# Side-chain swaps in a minibinder against TusB

The target was the sulfurtransferase complex subunit TusB from Alcanivorax.

Target sequence: MLHLLGFSPDDDNTRQRFSALYTPGDICVFTDAGLLLATRLELKGDGYLLAHASLQLPDSALPVIDHAGLITLIAEHGPCTSWY

Starting binder sequence: GPHLRVERVQLIGDSREGEALAVVRDRDGNGYYLEFTFDRRRRTVRNAELGRIDAETFERVARAMEAAEPNQPARHRREAPDVVAAVRAYARQ

The predicted pose of the binder on its target:
Amino acid sequence: MLHLLGFSPDDDNTRQRFSALYTPGDICVFTDAGLLLATRLELKGDGYLLAHASLQLPDSALPVIDHAGLITLIAEHGPCTSWY
Amino acid sequence: GPHLRVERVQLIGDSREGEALAVVRDRDGNGYYLEFTFDRRRRTVRNAELGRIDAETFERVARAMEAAEPNQPARHRREAPDVVAAVRAYARQ
Repeated sequence: MLHLLGFSPDDDNTRQRFSALYTPGDICVFTDAGLLLATRLELKGDGYLLAHASLQLPDSALPVIDHAGLITLIAEHGPCTSWY
Repeated sequence: GPHLRVERVQLIGDSREGEALAVVRDRDGNGYYLEFTFDRRRRTVRNAELGRIDAETFERVARAMEAAEPNQPARHRREAPDVVAAVRAYARQ
């Protein structure tokens, strides 16, 4: 499963709902306010930062993808749930 | 823009200009992704970029967005019609 994480670290409700479905091996893509999660969330699988021209990326070792890369991930990994 | 038909939309972020994605077809059936930010106040597409995708990839992405629908937040369901309308308006330009 692919998780698109666009919620603020301060959004406890959304974080709890995400955590209930997040299982080992699931892929996370961080964007929008969710870029702040990239340094806080303990990953159980692969993680990616989605680059956008107007967004500042966090200081993270995670690989950076563009939207063509996101399309490829969605096509390869099936259901893509948004969390925001 | 050209005559684009909106197949699926997906909001990704909760900000005033939230990250969003759409998959669209032209009148010849060619598939594209539209990457943009959705201005929630104006209900408009901003900062849009279009990328071509092949037919197999398009169908997989559309299916992935559809399959995720039961788990999408209730806010996504409420906002999706406005996003579709905004993409349609953008596509008519």

Every structure and every effect on binding described here was predicted by computer rather than measured.

## 1. S15→D

S15→D scored about level with the starting design, which remained the current lead. On the binder's first strand, S15 had hydrogen-bonded to target D32. Aspartate replaced that bond with two negative charges close together, and binder E19 also came near D32. Any repulsion was apparently mild or offset, perhaps by new packing of E19 against target H67.

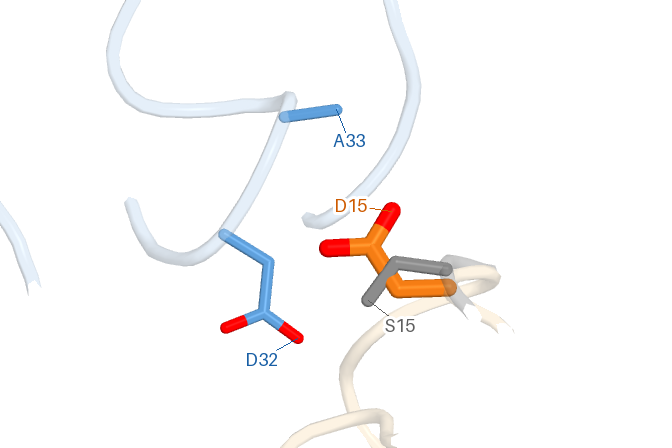
S15→D beside target D32 and A33, with the old side chain in gray, the new one in orange and target residues in blue. Each close-up shows one of several predicted models, with close polar atoms joined by dashes; a bond that most other predictions lack is treated as absent in the text.

## 2. N71→S

With N71→S, predicted affinity hardly moved, and the swap was dropped. The asparagine, in the binder's first helix, had rested against target L21, whereas the shorter serine only grazed target T81. Binder Q10 also lost its hydrogen bond to the backbone of target C80, and binder A67 left target P79, suggesting that these contacts were dispensable.

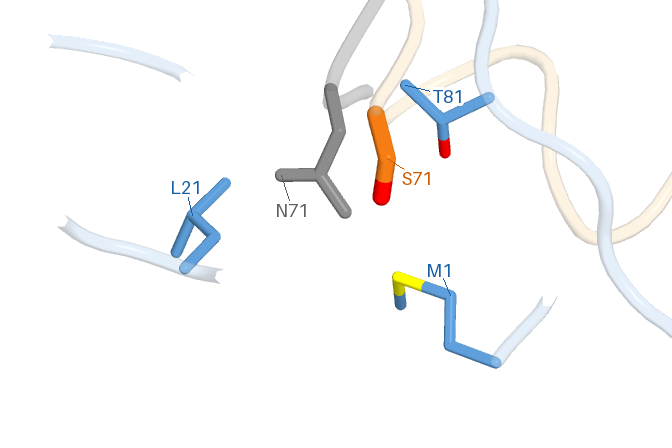
N71→S with target M1, L21 and T81.

## 3. Y33→Q

Y33→Q scored below the current lead. From the binder's third strand, the tyrosine had lain against A68 and I71 on a target helix, a nonpolar surface suited to an aromatic ring. The variant docked differently, with glutamine touching target P79 and hydrogen-bonding to the backbone of target C80. Because the whole binder moved, the loss could not be assigned to one contact.

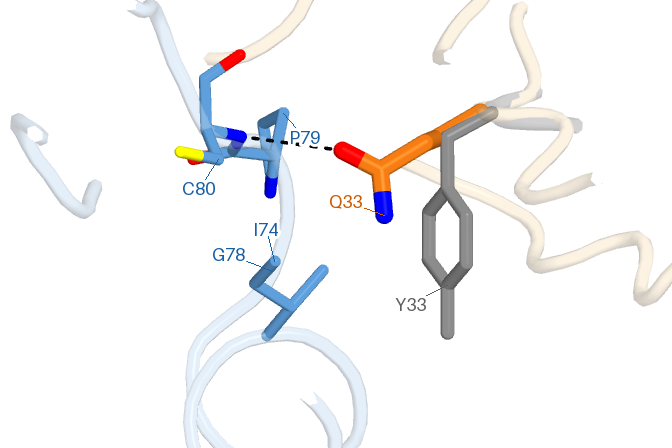
Y33→Q near target I74, G78, P79 and C80, with the old binder laid onto the new pose.

## 4. V61→I

Predicted affinity was far lower after V61→I. Valine and isoleucine, in the binder's first helix, both met target I71, I74 and A75. Elsewhere, the first strand gained backbone hydrogen bonds, while binder I12 lost its packing against target T31 and binder E79 its bond to target Y84. The extra carbon may have crowded a snug site, but the contacts did not explain so large a drop.

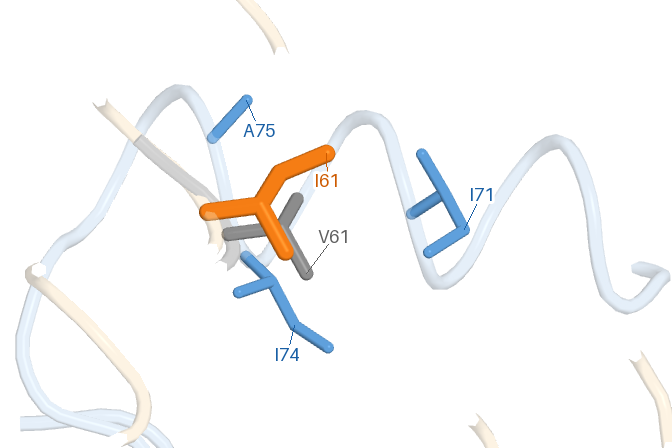
V61→I facing target I71, I74 and A75.

## 5. E19→N + R60→K

E19→N + R60→K scored above the starting design and became the current lead. On the binder's second strand, N19 kept glutamate's hydrogen bond to target H67, its backbone bond to target D32 and its packing against target T31. It gave up target H52 but added a hydrogen bond to T31. In the first helix, K60 leaned on target A75 as arginine had.

A neutral amide can both donate and accept hydrogen bonds, and it may have suited the neighborhood of acidic D32 better than a carboxylate did. Neither swap was tried alone, however, so the gain belonged to the pair.

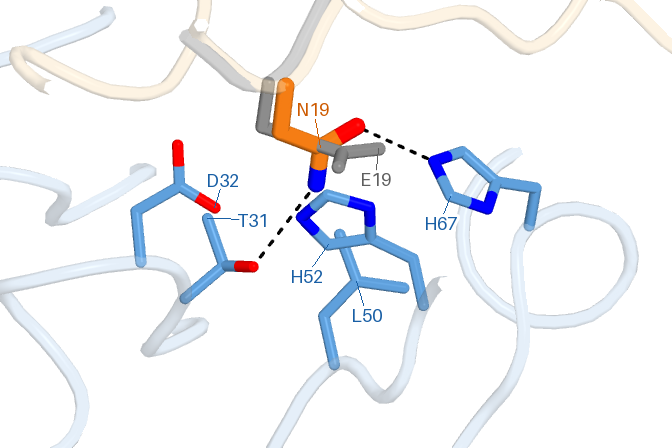
E19→N among target T31, D32, L50, H52 and H67.

## 6. I12→Y + Y33→R

I12→Y + Y33→R had lower predicted affinity than the current lead. On the binder's first strand, Y12 still touched target L4 but traded packing against target T31 for a hydrogen bond to target H67. Binder R33 retained target A68 and I71 while losing the contact that tyrosine made with H67 in the current lead. Either a bulky ring at 12 or a charge against nonpolar surface at 33 could have been responsible.

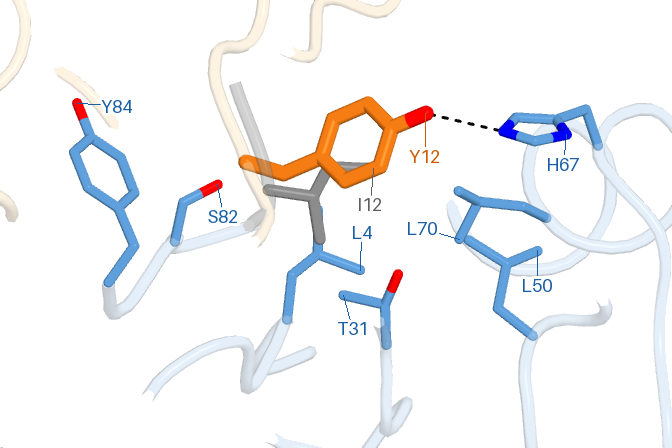
I12→Y with target residues including L4, T31 and H67.

## 7. L21→R + E35→I

The pair L21→R + E35→I scored far below the current lead. Binder L21, on the second strand, had sat against target I71, and binder E35, on the third, had packed against and hydrogen-bonded to target H67. The variant could not be placed reliably on the target, so its contacts were unknown. Burying arginine's charge and removing a polar partner of H67 were both plausible causes.

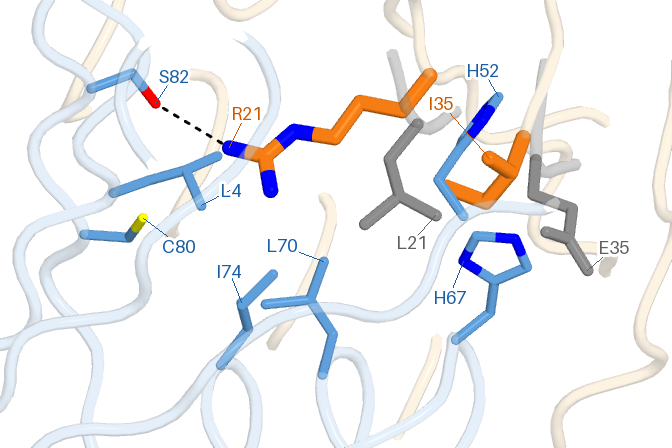
L21→R + E35→I with target residues including H52, H67, L70 and I74.

## 8. L11→F + R40→P

L11→F + R40→P gave a much lower predicted affinity. On the binder's first strand, F11 preserved leucine's backbone bond to target S82 and its packing against target Y84. Binder R40, in a loop, had only brushed Y84, and proline made no lasting contact. Binder Q10 lost its packing against target L4, and binder P73 moved from target T81 and W83 to Y84. These modest changes left the size of the drop unexplained, although proline may have strained the loop or phenylalanine displaced its neighbors.

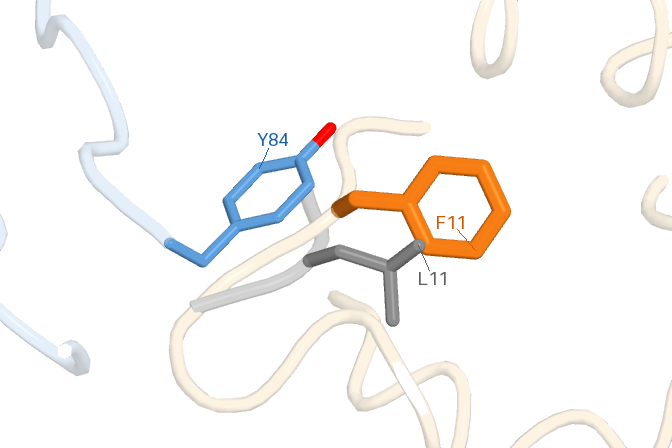
L11→F next to target Y84.

## 9. Q72→N

Q72→N scored below the current lead. From the loop between the binder's helices, glutamine had hydrogen-bonded to the target backbone at C80 and S82. Asparagine, one carbon shorter, made neither bond and only skimmed target T81. Binder P73 lost its packing against target T81 and S82, as did binder H76 against target Y84. The shorter amide seemed to loosen this stretch without gaining enough elsewhere.

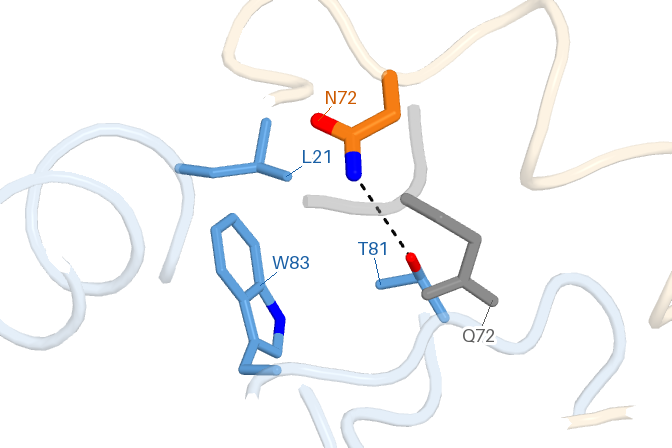
Q72→N near target L21, T81 and W83, with the old binder superimposed on the new pose.

## 10. I12→L + Y33→S

Predicted affinity was essentially unchanged by I12→L + Y33→S, and the pair was not kept. Binder L12 held target L4 but lost T31, while binder S33 held target I71 but lost H67 and A68. The binder's first helix gained contacts with target P79 and C80, which may have compensated. At least in this combination, position 33 did not need an aromatic ring.

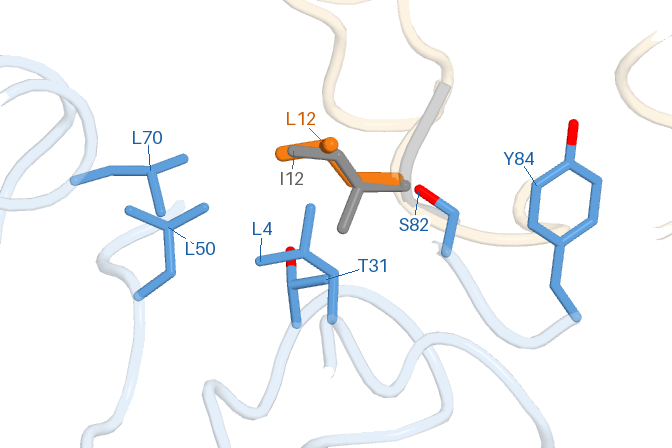
I12→L with target residues including L4, T31 and S82.

## 11. D14→V

D14→V scored above the current lead and was carried forward. On the binder's first strand, aspartate had packed against target Y84 and shared a backbone hydrogen bond with target G6. Valine made only glancing contact with Y84, and the binder shifted. The backbone bond to target S82 passed from binder L11 to I12, which also reached target I74. Binder S15 settled against target D32, and binder Q10 let go of target L4 and S82.

Since valine itself touched so little, the benefit probably came from the new seating, or from removing a negative charge in a region facing target D11 and D32.

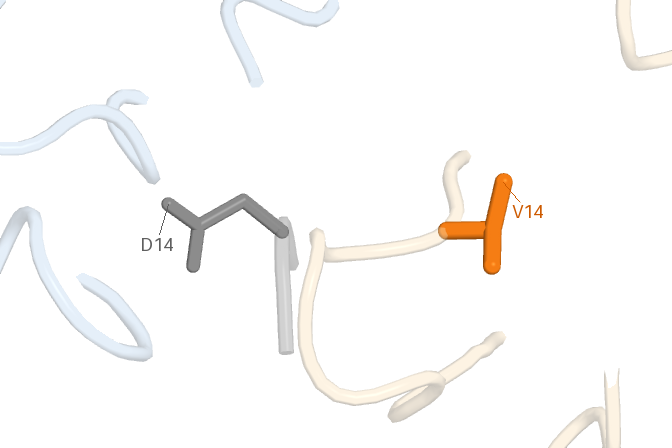
D14→V with the old binder laid onto the new pose and no target residue near enough to be drawn.

## 12. L21→F

L21→F scored on a par with the current lead and was set aside. On the binder's second strand, both side chains packed against target H67, L70 and I71. This largely nonpolar patch apparently had room for a ring, but the ring found no additional partner.

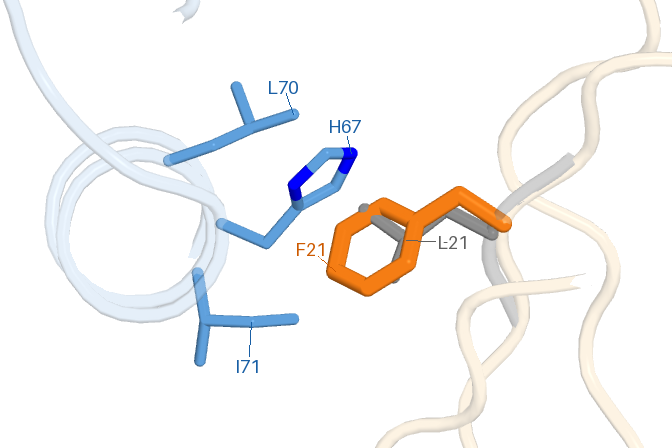
Binder L21→F against target H67, L70 and I71.

## 13. A64→S

After A64→S, predicted affinity stayed about the same, so alanine remained in the binder's first helix. Serine kept the backbone-to-backbone bond with target C80, moved its packing from target P79 to I74, and added hydrogen bonds to the backbones of I74 and C80. A hydroxyl must shed water to form such bonds, and that cost may have cancelled their benefit.

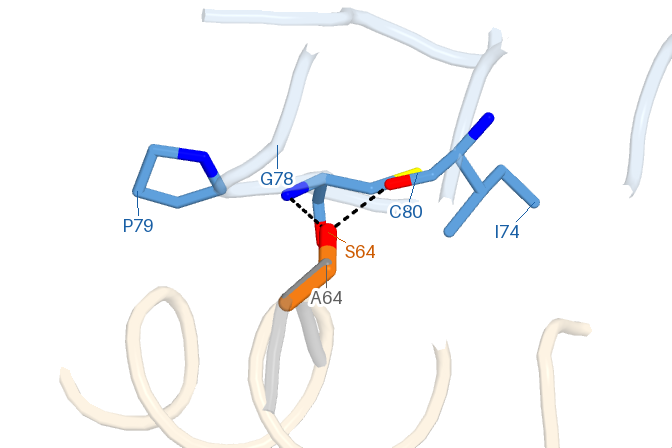
A64→S beside target I74, G78, P79 and C80.

## 14. V61→A

V61→A scored roughly even with the current lead and was not adopted. Valine had packed against target I74 and A75, while alanine scarcely reached those residues or I71. Binder I12 and V23 picked up contact with target I71 as binder Y33 lost it. Together with V61→I, this suggested that the site tolerated shrinking better than growing, although the two swaps were made on different leads.

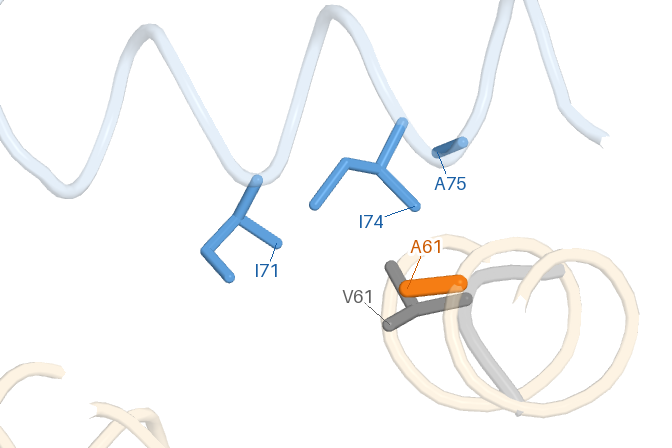
V61→A opposite target I71, I74 and A75.

## 15. I12→M

I12→M lowered the predicted affinity. Methionine kept both the packing against target I74 and the backbone bond to target S82, and binder I53 and V61 even gained contact with target I71. The contacts therefore offered no explanation. Isoleucine's branched side chain favors strands, and the more flexible methionine may have cost more to hold in place.

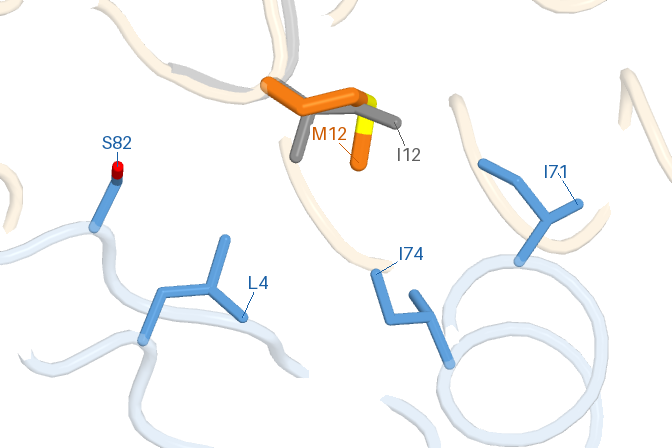
I12→M with target L4, I71, I74 and S82.

## 16. Q72→G

Q72→G scored much like the current lead, which stayed in place. The binder loop lost glutamine's bonds to the backbone of target C80 and S82 and its packing against target T81. Glycine's backbone bonded to target R17 instead, while binder A68 and N71 engaged T81 and binder M65 met target I74. These replacements may explain why glycine was tolerated where asparagine, on an earlier lead, was not.

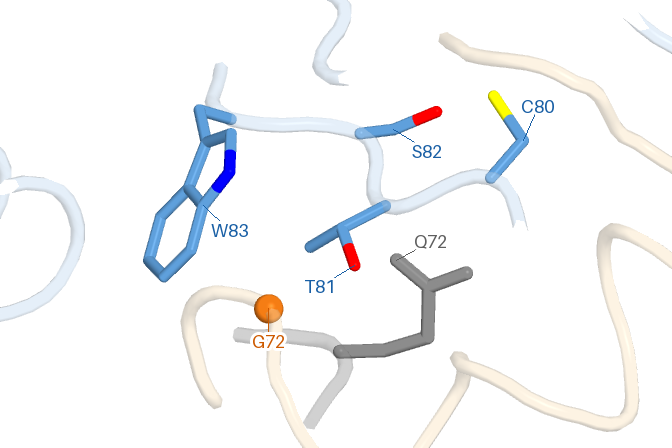
Q72→G alongside target C80, T81, S82 and W83.

## The final design

The best design carried D14→V + E19→N + R60→K. It scored far above the start, and its interface was predicted with confidence.

Final binder sequence: GPHLRVERVQLIGVSREGNALAVVRDRDGNGYYLEFTFDRRRRTVRNAELGRIDAETFEKVARAMEAAEPNQPARHRREAPDVVAAVRAYARQ

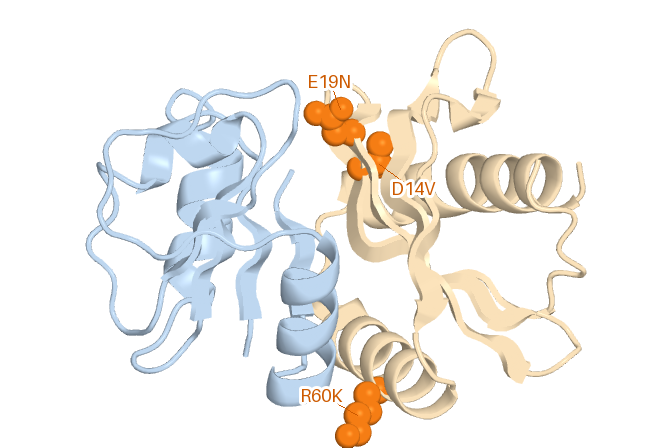
The final complex, with the target in pale blue, the binder in pale orange and the side chains changed by D14→V + E19→N + R60→K as orange spheres.

## What the predictions favored against TusB

The predictions favored nonpolar cover for the target helix from H67 to A75, supplied by binder I12, L21, Y33 and V61, with K60 against A75 and E35 as a polar partner for H67. Isoleucine did better than methionine at binder position 12. Leucine or phenylalanine served at 21, and valine or alanine at 61.

Along target P79 to Y84, they favored hydrogen bonds involving the backbone, made by binder I12, A64, Q72 and R75, with close packing from A67, A68 and P73. Small side chains suited position 64, and glutamine or glycine suited 72. Toward target D11 and D32, they favored neutral residues at binder positions 14 and 19. Both improvements removed an acid, although one came paired with R60→K and adding an acid at 15 made little difference.

The binder swaps to avoid, by these predictions, were above all V61→I and the pairs L21→R + E35→I and L11→F + R40→P, followed by Y33→Q, Q72→N, I12→M and I12→Y + Y33→R.